# Side-chain recognition between a minibinder and Cmr5

The target is Cmr5, a CRISPR type III-B/RAMP module-associated protein from Electrothrix, and the sequence used may represent one domain of it.

Target sequence: MVEFSYQEPVYLALGQKMYEHFLTNKEKGNAVSILSDAMTVLRQLGTAGLNLWIDAKNTERGFIRDTLDKQKEATDRLGLGSRLTLPEAQDIDTAWSNLENLMRVLLYAKYYANTREKQE

Starting minibinder, 86 residues: MSLYSKLSKDDLESEYDRELYLALKKAVKEIRKEFKKEGNTDLLDFILDLQDALQEILNEHPGVDEDKAKRIARYLMDEGVEEFLQ

Co-folded model of the target and the binder:
């Protein structure tokens, strides 16, 4: 009866994995800048726009989508489908919640990246 | 980001509240012990296991107010995550 939907730790852990995946790229950009831009694209153009934006520079940006695809159980809990597809939502509140979940993962990845890079 | 929830005295007011608290706390400790025994340091796996275990326990304690039960569970999950990261 009580639905426990506390997702904050999931965003944190996925964000951490996303930055760790970024570190495996050989052609590195700036992780904080890339994640900031991804958030802007997601906000303005949705997941379809984000997918195209990632594809345009997949070697630098692919870590975002690849991380989520590798973490199937976690992304399913956040309402995120394979290759950043959003499952058909039953109502607008669910659709906004799923989009917000993705936005928060990106935000935590950016935050984690920023803290890790300051330690150098 | 806030990983730190707080509980008030009112959250543990009744015997039912305290029974829920103890059941949740025990589950977090048992899962933490299991991860330590296996040498598993994957934070995401730990969090997913906690979500499942705490949901089961919440389902077994319907006598606690829903908002209060969620606050208790969030607090104990945050505490468990912080201990896992040490």
């Amino acid at each position: 009866m009580v639905e426990f939907s506390y997702q904050e730790p999931v965003y944190l852990a996925l964000g951490q994995k996303m930055y760790e995946h970024f570190l495996t790229n050989k052609e590195k950009g700036n992780a904080v800048s890339i994640l900031s831009d991804a958030m802007t694209v997601l906000r303005q153009l949705g997941t379809a726009g984000l997918n195209l934006w990632i594809d345009a520079k997949n070697t630098e940006r692919g870590f975002i989508r690849d991380t989520l695809d590798k973490q199937k159980e976690a992304t399913d809990r956040l309402g995120l489908g394979s290759r950043l597809t959003l499952p058909e939502a039953q109502d607008i509140d669910t659709a906004w919640s799923n989009l917000e979940n993705l936005m928060r993962v990106l935000l935590y990845a950016k935050y984690y990246a920023n803290t890790r890079e300051k330690q150098e | 980001m806030s990983l730190y929830s707080k509980l008030s005295k009112d959250d543990l007011e009744s015997e039912y509240d305290r029974e829920l608290y103890l059941a949740l706390k025990k589950a977090v400790k048992e899962i933490r012990k299991e991860f330590k025994k296996e040498g598993n340091t994957d934070l995401l796996d730990f969090i997913l296991d906690l979500q499942d275990a705490l949901q089961e326990i919440l389902n077994e304690h319907p006598g606690v107010d829903e908002d209060k039960a969620k606050r208790i569970a969030r607090y104990l999950m945050d505490e468990g995550v912080e201990e896992f990261l040490q």

The site combines the target's N-terminal loop, which presents V2, F4 and Y6, with a helical surface where nonpolar P9, V10, L12, A13, L14 and A74 lie alongside charged K17, E73 and R77. The binder's second helix spans both regions, while its third mainly meets the loop.

Binding has not been measured; all structures and outcomes here come from computational prediction. Each candidate is compared with the parent sequence, meaning the best design up to that point.

## 1. M77Y

Binder M77, in the third helix, rests against target F4, Y6 and P9. With tyrosine in its place, the candidate is a far poorer predicted binder, and the change is dropped. The ring meets the same residues as methionine, so the contacts alone do not explain the loss.

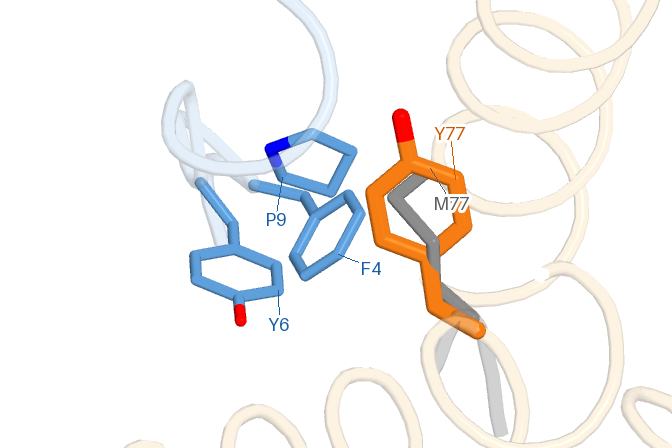
Binder M77Y beside target F4, Y6 and P9, with the old side chain gray, the new one orange and target residues blue. In every panel, a dashed line is a polar contact in that particular model; the discussion ignores those that don't recur across predictions.

## 2. I47V

In the second helix, binder I47 lies against target P9 and V10, and valine shortens it by one carbon. Predicted binding is improved, and I47V enters the parent sequence.

Valine keeps both partners, although binder R74 loses contact with target F4 and binder M77 with target Y6. A smaller nonpolar group may let the helix settle more comfortably against the target.

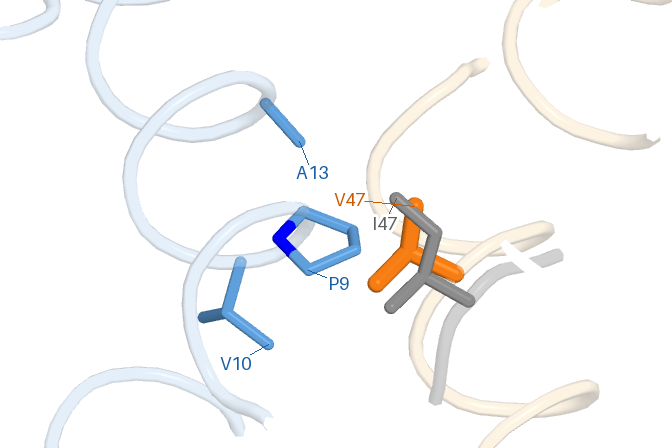
Binder I47V with target P9, V10 and A13.

## 3. L48D

Binder L48 contacts target E73, A74 and R77, and its backbone forms a hydrogen bond to that arginine. Changing it to aspartate is predicted to be very harmful, so leucine stays.

The candidate cannot be placed reliably on the target. Although aspartate might seem a natural partner for arginine, it probably sacrifices nonpolar contact while bringing a negative charge close to target E73.

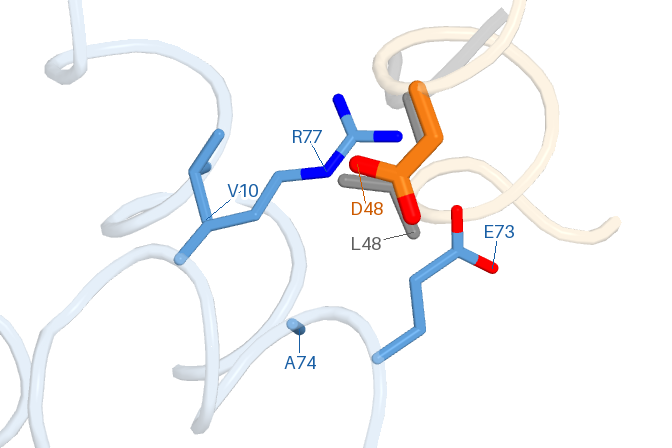
Binder L48D, overlaid on the parent's pose, with target V10, E73, A74 and R77.

## 4. R74K

Lysine replaces binder R74, a third-helix residue that leans on target Y6. Predicted binding is essentially unchanged, and the parent sequence keeps arginine. Lysine reaches the same tyrosine, which suggests that this contact does not depend on arginine's guanidinium group.

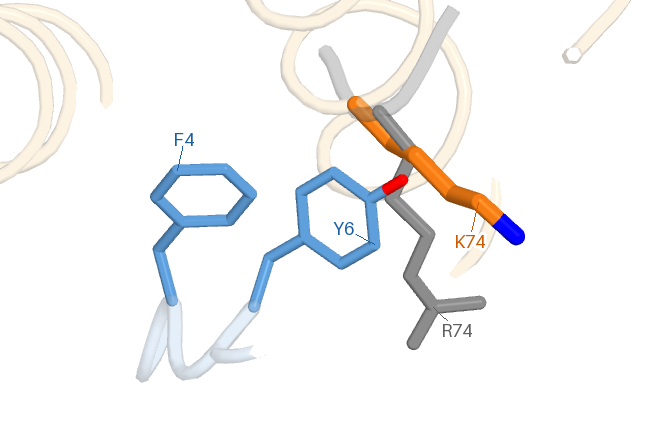
Binder R74K near target F4 and Y6.

## 5. L44S and R74D

Binder L44 sits among target A13, L14, K17, Q71 and A74, while binder R74 touches target Y6. They become serine and aspartate, respectively. This candidate is expected to be a much weaker binder, and neither change is kept.

No dependable bound arrangement emerges from which to read new contacts. Serine plausibly leaves much of leucine's patch uncovered, but its effect cannot be separated from that of the charge reversal.

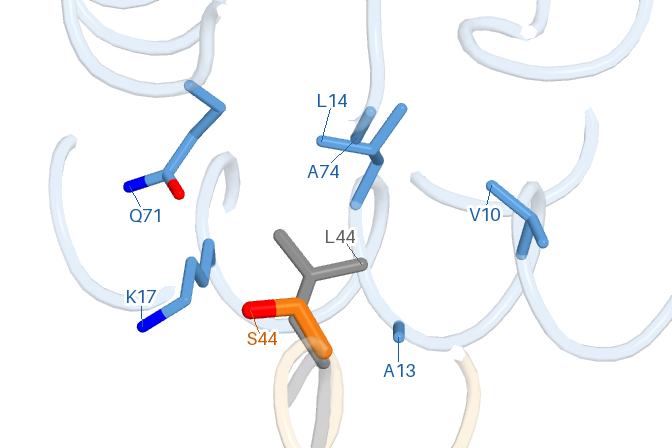
Binder L44S, superimposed on the parent's pose, among target V10, A13, L14, K17, Q71 and A74.

## 6. R74F

Here binder R74, beside target Y6, is exchanged for phenylalanine. The result is a poorer predicted binder, and the parent sequence stands.

The new ring touches both F4 and Y6 of the target, and binder Q55 gains contact with that F4. However, the hydrogen bond from the binder's L48 backbone to target R77 disappears. Accommodating the ring may shift the interface in a way that outweighs the added packing.

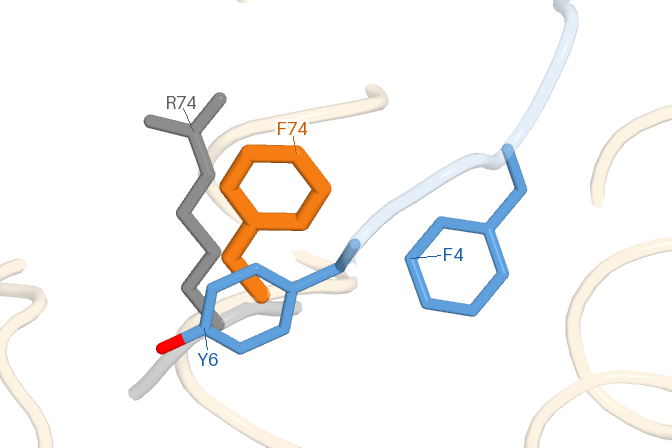
Binder R74F alongside target F4 and Y6.

## 7. N59Y

Binder N59, in the second helix, touches the target's first residue, M1. A tyrosine here is predicted to be harmless but brings no clear benefit, and it is not adopted.

Tyrosine maintains that contact, while binder Q55 picks up packing against target E3 and F4. Chain ends are often mobile, which may be why extra contact in this region counts for little.

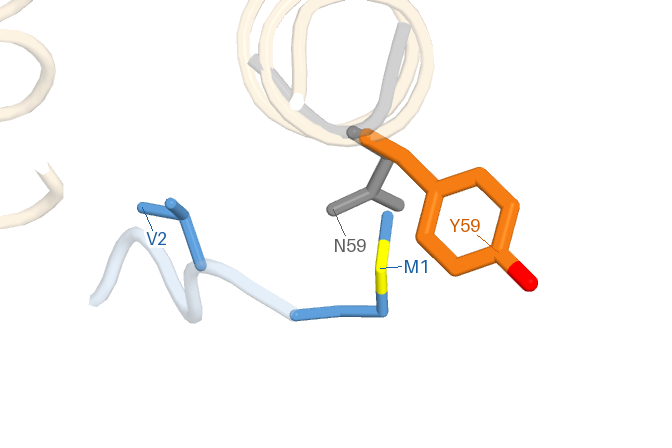
Binder N59Y with target M1 and V2.

## 8. Y4R and L48T

Binder Y4, a loop residue that only grazes target Y6, becomes arginine, and binder L48, which lies against target E73, A74 and R77, becomes threonine. Predicted binding is greatly reduced, and both changes are discarded.

Neither new residue holds a consistent contact with the target. Binder L44 also loses target L14, and binder D52 is no longer near the like charge of target E73. A short, polar threonine may fail to seat the second helix, though the arginine could contribute to the loss.

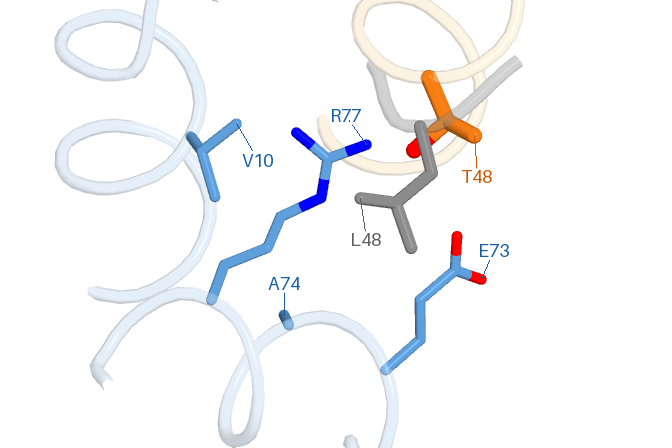
Binder L48T near target V10, E73, A74 and R77.

## 9. L48N

Asparagine takes the place of binder L48 against target E73, A74 and R77. The candidate is a far poorer predicted binder and is set aside.

Its position on the target is uncertain. Because asparagine is neutral and fares badly just as aspartate does, charge repulsion is unlikely to be the whole explanation. Loss of leucine's hydrophobic surface fits both results.

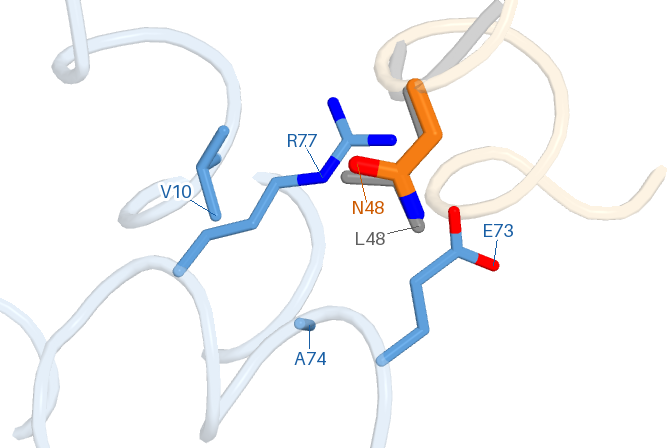
Binder L48N, placed in the parent's pose, with target V10, E73, A74 and R77.

## 10. L44T

Binder L44, nestled among target A13, L14, K17, Q71 and A74, is changed to threonine. This is predicted to be very harmful, and leucine is retained.

Threonine faces the same neighbours but only brushes them. As a single change, it isolates the importance of this position, which seems to need a nonpolar side chain long enough to reach into the patch.

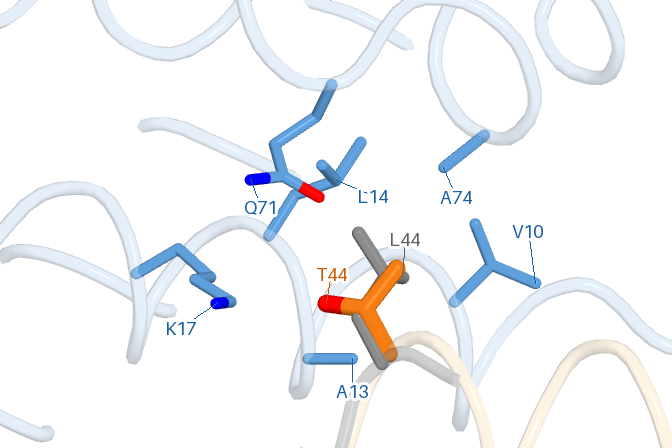
Binder L44T among target V10, A13, L14, K17, Q71 and A74.

## 11. L48V

Valine is substituted for binder L48, the partner of target E73, A74 and R77. The candidate is expected to be a weaker binder, so the parent sequence is unaltered.

Valine makes only glancing contact with target E73 and R77 and misses target A74, while binder M77 regains target Y6. The penalty is smaller than with the polar replacements, suggesting that hydrophobic character and reach both matter here.

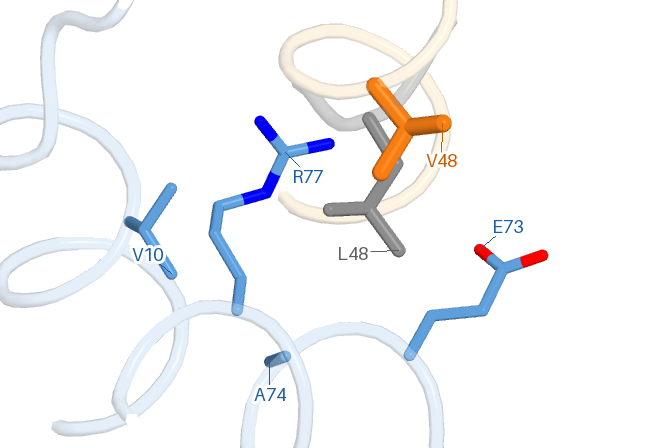
Binder L48V facing target V10, E73, A74 and R77.

## 12. V47A

Binder V47, which touches target P9 and V10, is trimmed to alanine. The change leaves predicted binding about the same, and valine remains.

Alanine keeps target P9 but loses V10. Elsewhere, binder V81 gains contact with that proline, and the L48 backbone of the binder loses its hydrogen bond to target R77. These shifts may roughly cancel at a position that appears to accept small nonpolar residues.

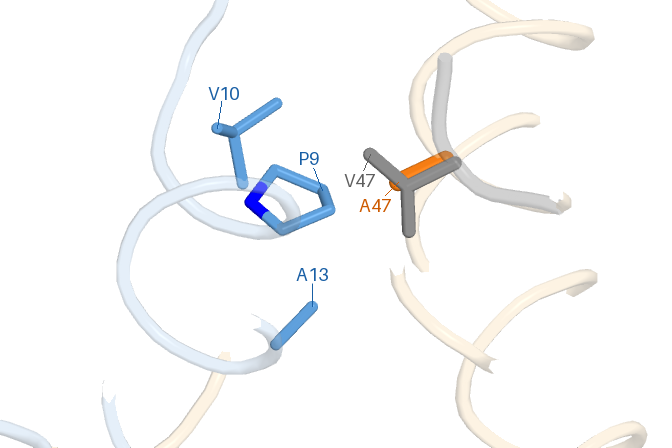
Binder V47A beside target P9, V10 and A13.

## 13. M77Y

In the current parent sequence, binder M77 contacts target F4 and P9, and it is changed to tyrosine. The candidate is a better predicted binder, and M77Y is carried forward with I47V.

Tyrosine spans target F4, Y6 and P9, and binder V81 also comes against P9. The same change is strongly unfavorable in candidate 1, where the only difference is isoleucine at binder position 47. Since binder residues 47 and 77 both touch target P9, the smaller valine plausibly makes room for the ring. The value of a side chain can thus reverse with a single carbon elsewhere.

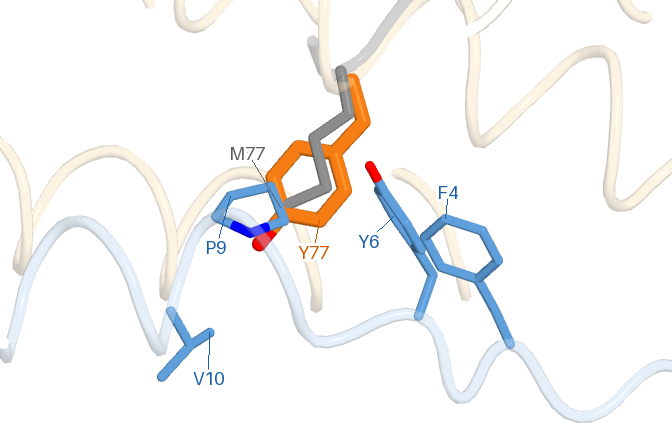
Binder M77Y with target F4, Y6, P9 and V10.

## 14. R74L

Leucine replaces binder R74 next to target Y6. Predicted binding is sharply reduced, and the change is not kept.

Leucine still touches Y6, but binder D78 loses its hydrogen bond to that target residue. Binder L3 also parts from target P9, and binder L54 from target F4. The cost seems to lie in disturbance of the surrounding interface, perhaps because branched bulk fits less easily than a flexible chain.

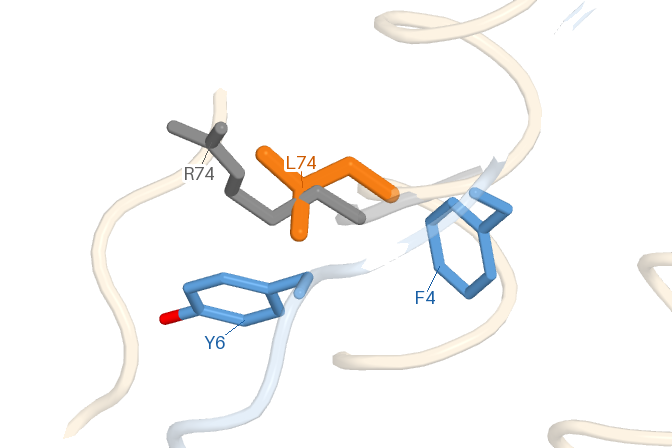
Binder R74L next to target F4 and Y6.

## 15. Q51T and L54M

Binder Q51 forms hydrogen bonds with the target's Y6 backbone, Q7 and R77, while binder L54 rests on target F4. Changing them to threonine and methionine, respectively, is predicted to be very harmful. The parent sequence keeps both original residues.

Threonine touches target R77 but makes none of glutamine's hydrogen bonds, whereas methionine preserves the F4 contact. Binder L3 loses target L12, and the binder's L48 backbone loses its bond to target R77. The missing glutamine bridge is a likely cause, although neither change is tested alone.

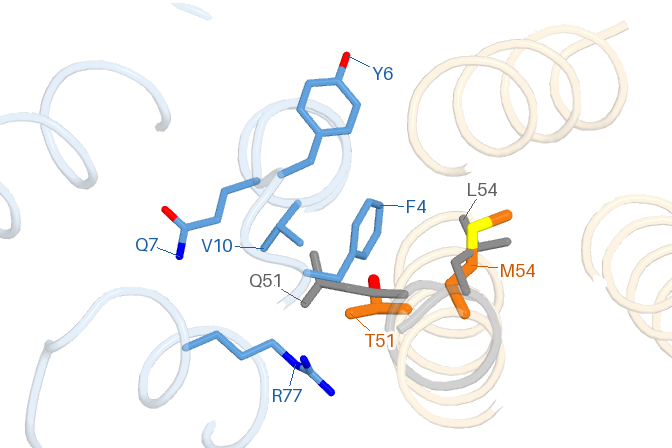
Binder Q51T and L54M with target F4, Y6, Q7, V10 and R77.

## 16. L3F and L44M

Binder L3, a loop residue against target E8, P9 and L12, becomes phenylalanine. Binder L44, among target A13, L14, K17, Q71 and A74, becomes methionine. Together they leave predicted binding essentially unchanged, and neither is adopted.

Phenylalanine keeps the same partners and methionine keeps all but target Q71, while binder L58 loses target V2. The contrast with threonine at binder position 44 fits a need for length and hydrophobicity, though the paired changes could mask each other's effects.

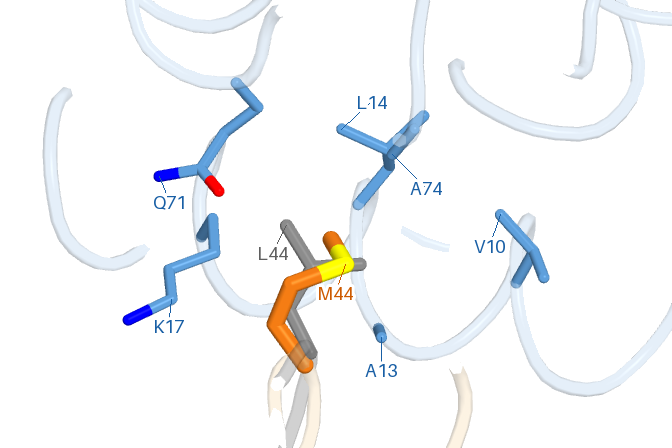
Binder L44M among target V10, A13, L14, K17, Q71 and A74.

## 17. K70N and R74A

In the third helix, binder K70 touches target V2 and binder R74 touches target Y6. They become asparagine and alanine, respectively. The candidate is expected to be a stronger binder, and both changes join the parent sequence.

Asparagine lies against target F4 and forms hydrogen bonds to the target backbone at E3 and S5, as well as to the S5 side chain. Alanine still touches target Y6, and binder V47 gains target A13. In exchange, binder Q51 loses its bond to the target's Y6 backbone, and binder L58 loses target V2.

Asparagine's amide can both donate and accept hydrogen bonds, which suits an exposed loop backbone, and alanine may give that loop room to approach. The credit nevertheless belongs to the pair.

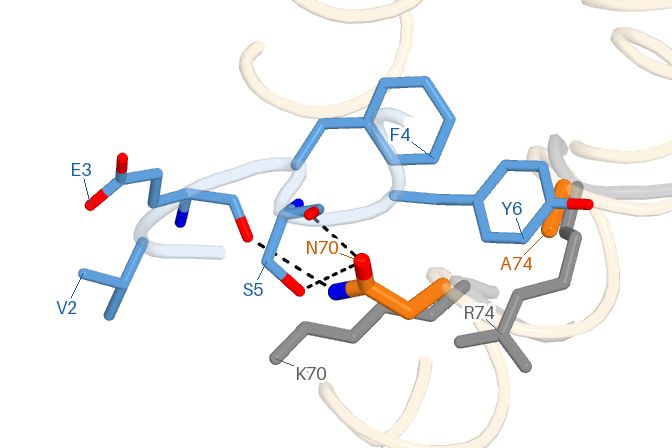
Binder K70N and R74A along target V2, E3, F4, S5 and Y6.

## The resulting design and what the target favors

Candidate 17 is the best design overall. It carries I47V, K70N, R74A and M77Y, has a confidently modelled interface, and is a far better predicted binder than the starting design.

Final sequence: MSLYSKLSKDDLESEYDRELYLALKKAVKEIRKEFKKEGNTDLLDFVLDLQDALQEILNEHPGVDEDKANRIAAYLYDEGVEEFLQ

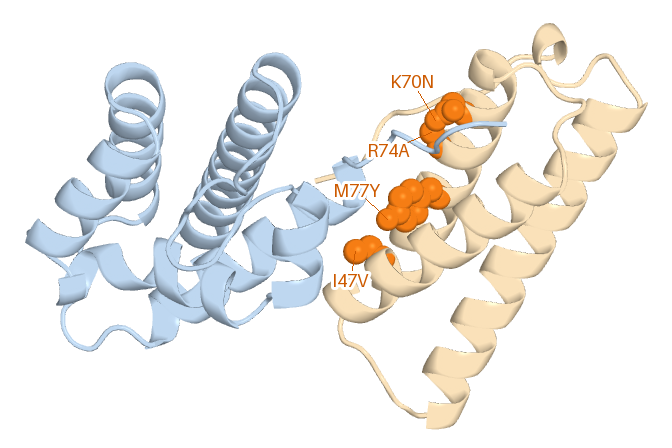
The whole final complex, with the target pale blue, the binder pale orange and side chains that differ from the start as orange spheres.

On the target's helical surface, the predictions favor long hydrophobic side chains at binder positions 44 and 48. Leucine serves at both, and methionine appears tolerable at 44. Binder position 47 suits a smaller nonpolar residue, and with valine there, tyrosine at 77 is favored against target F4, Y6 and P9.

Along the target's loop, the predictions favor binder N70 paired with A74. They also support keeping binder Q51 and L54, which meet target R77 and F4, respectively. Salt bridges from binder D42 and D52 to target K17 and R77 persist in the final model, as does the hydrogen bond from binder D78 to target Y6, but none is tested directly.

The changes to avoid, on these predictions, are short or polar residues at binder positions 44 and 48, leucine or phenylalanine at 74, and tyrosine at 77 while isoleucine occupies 47.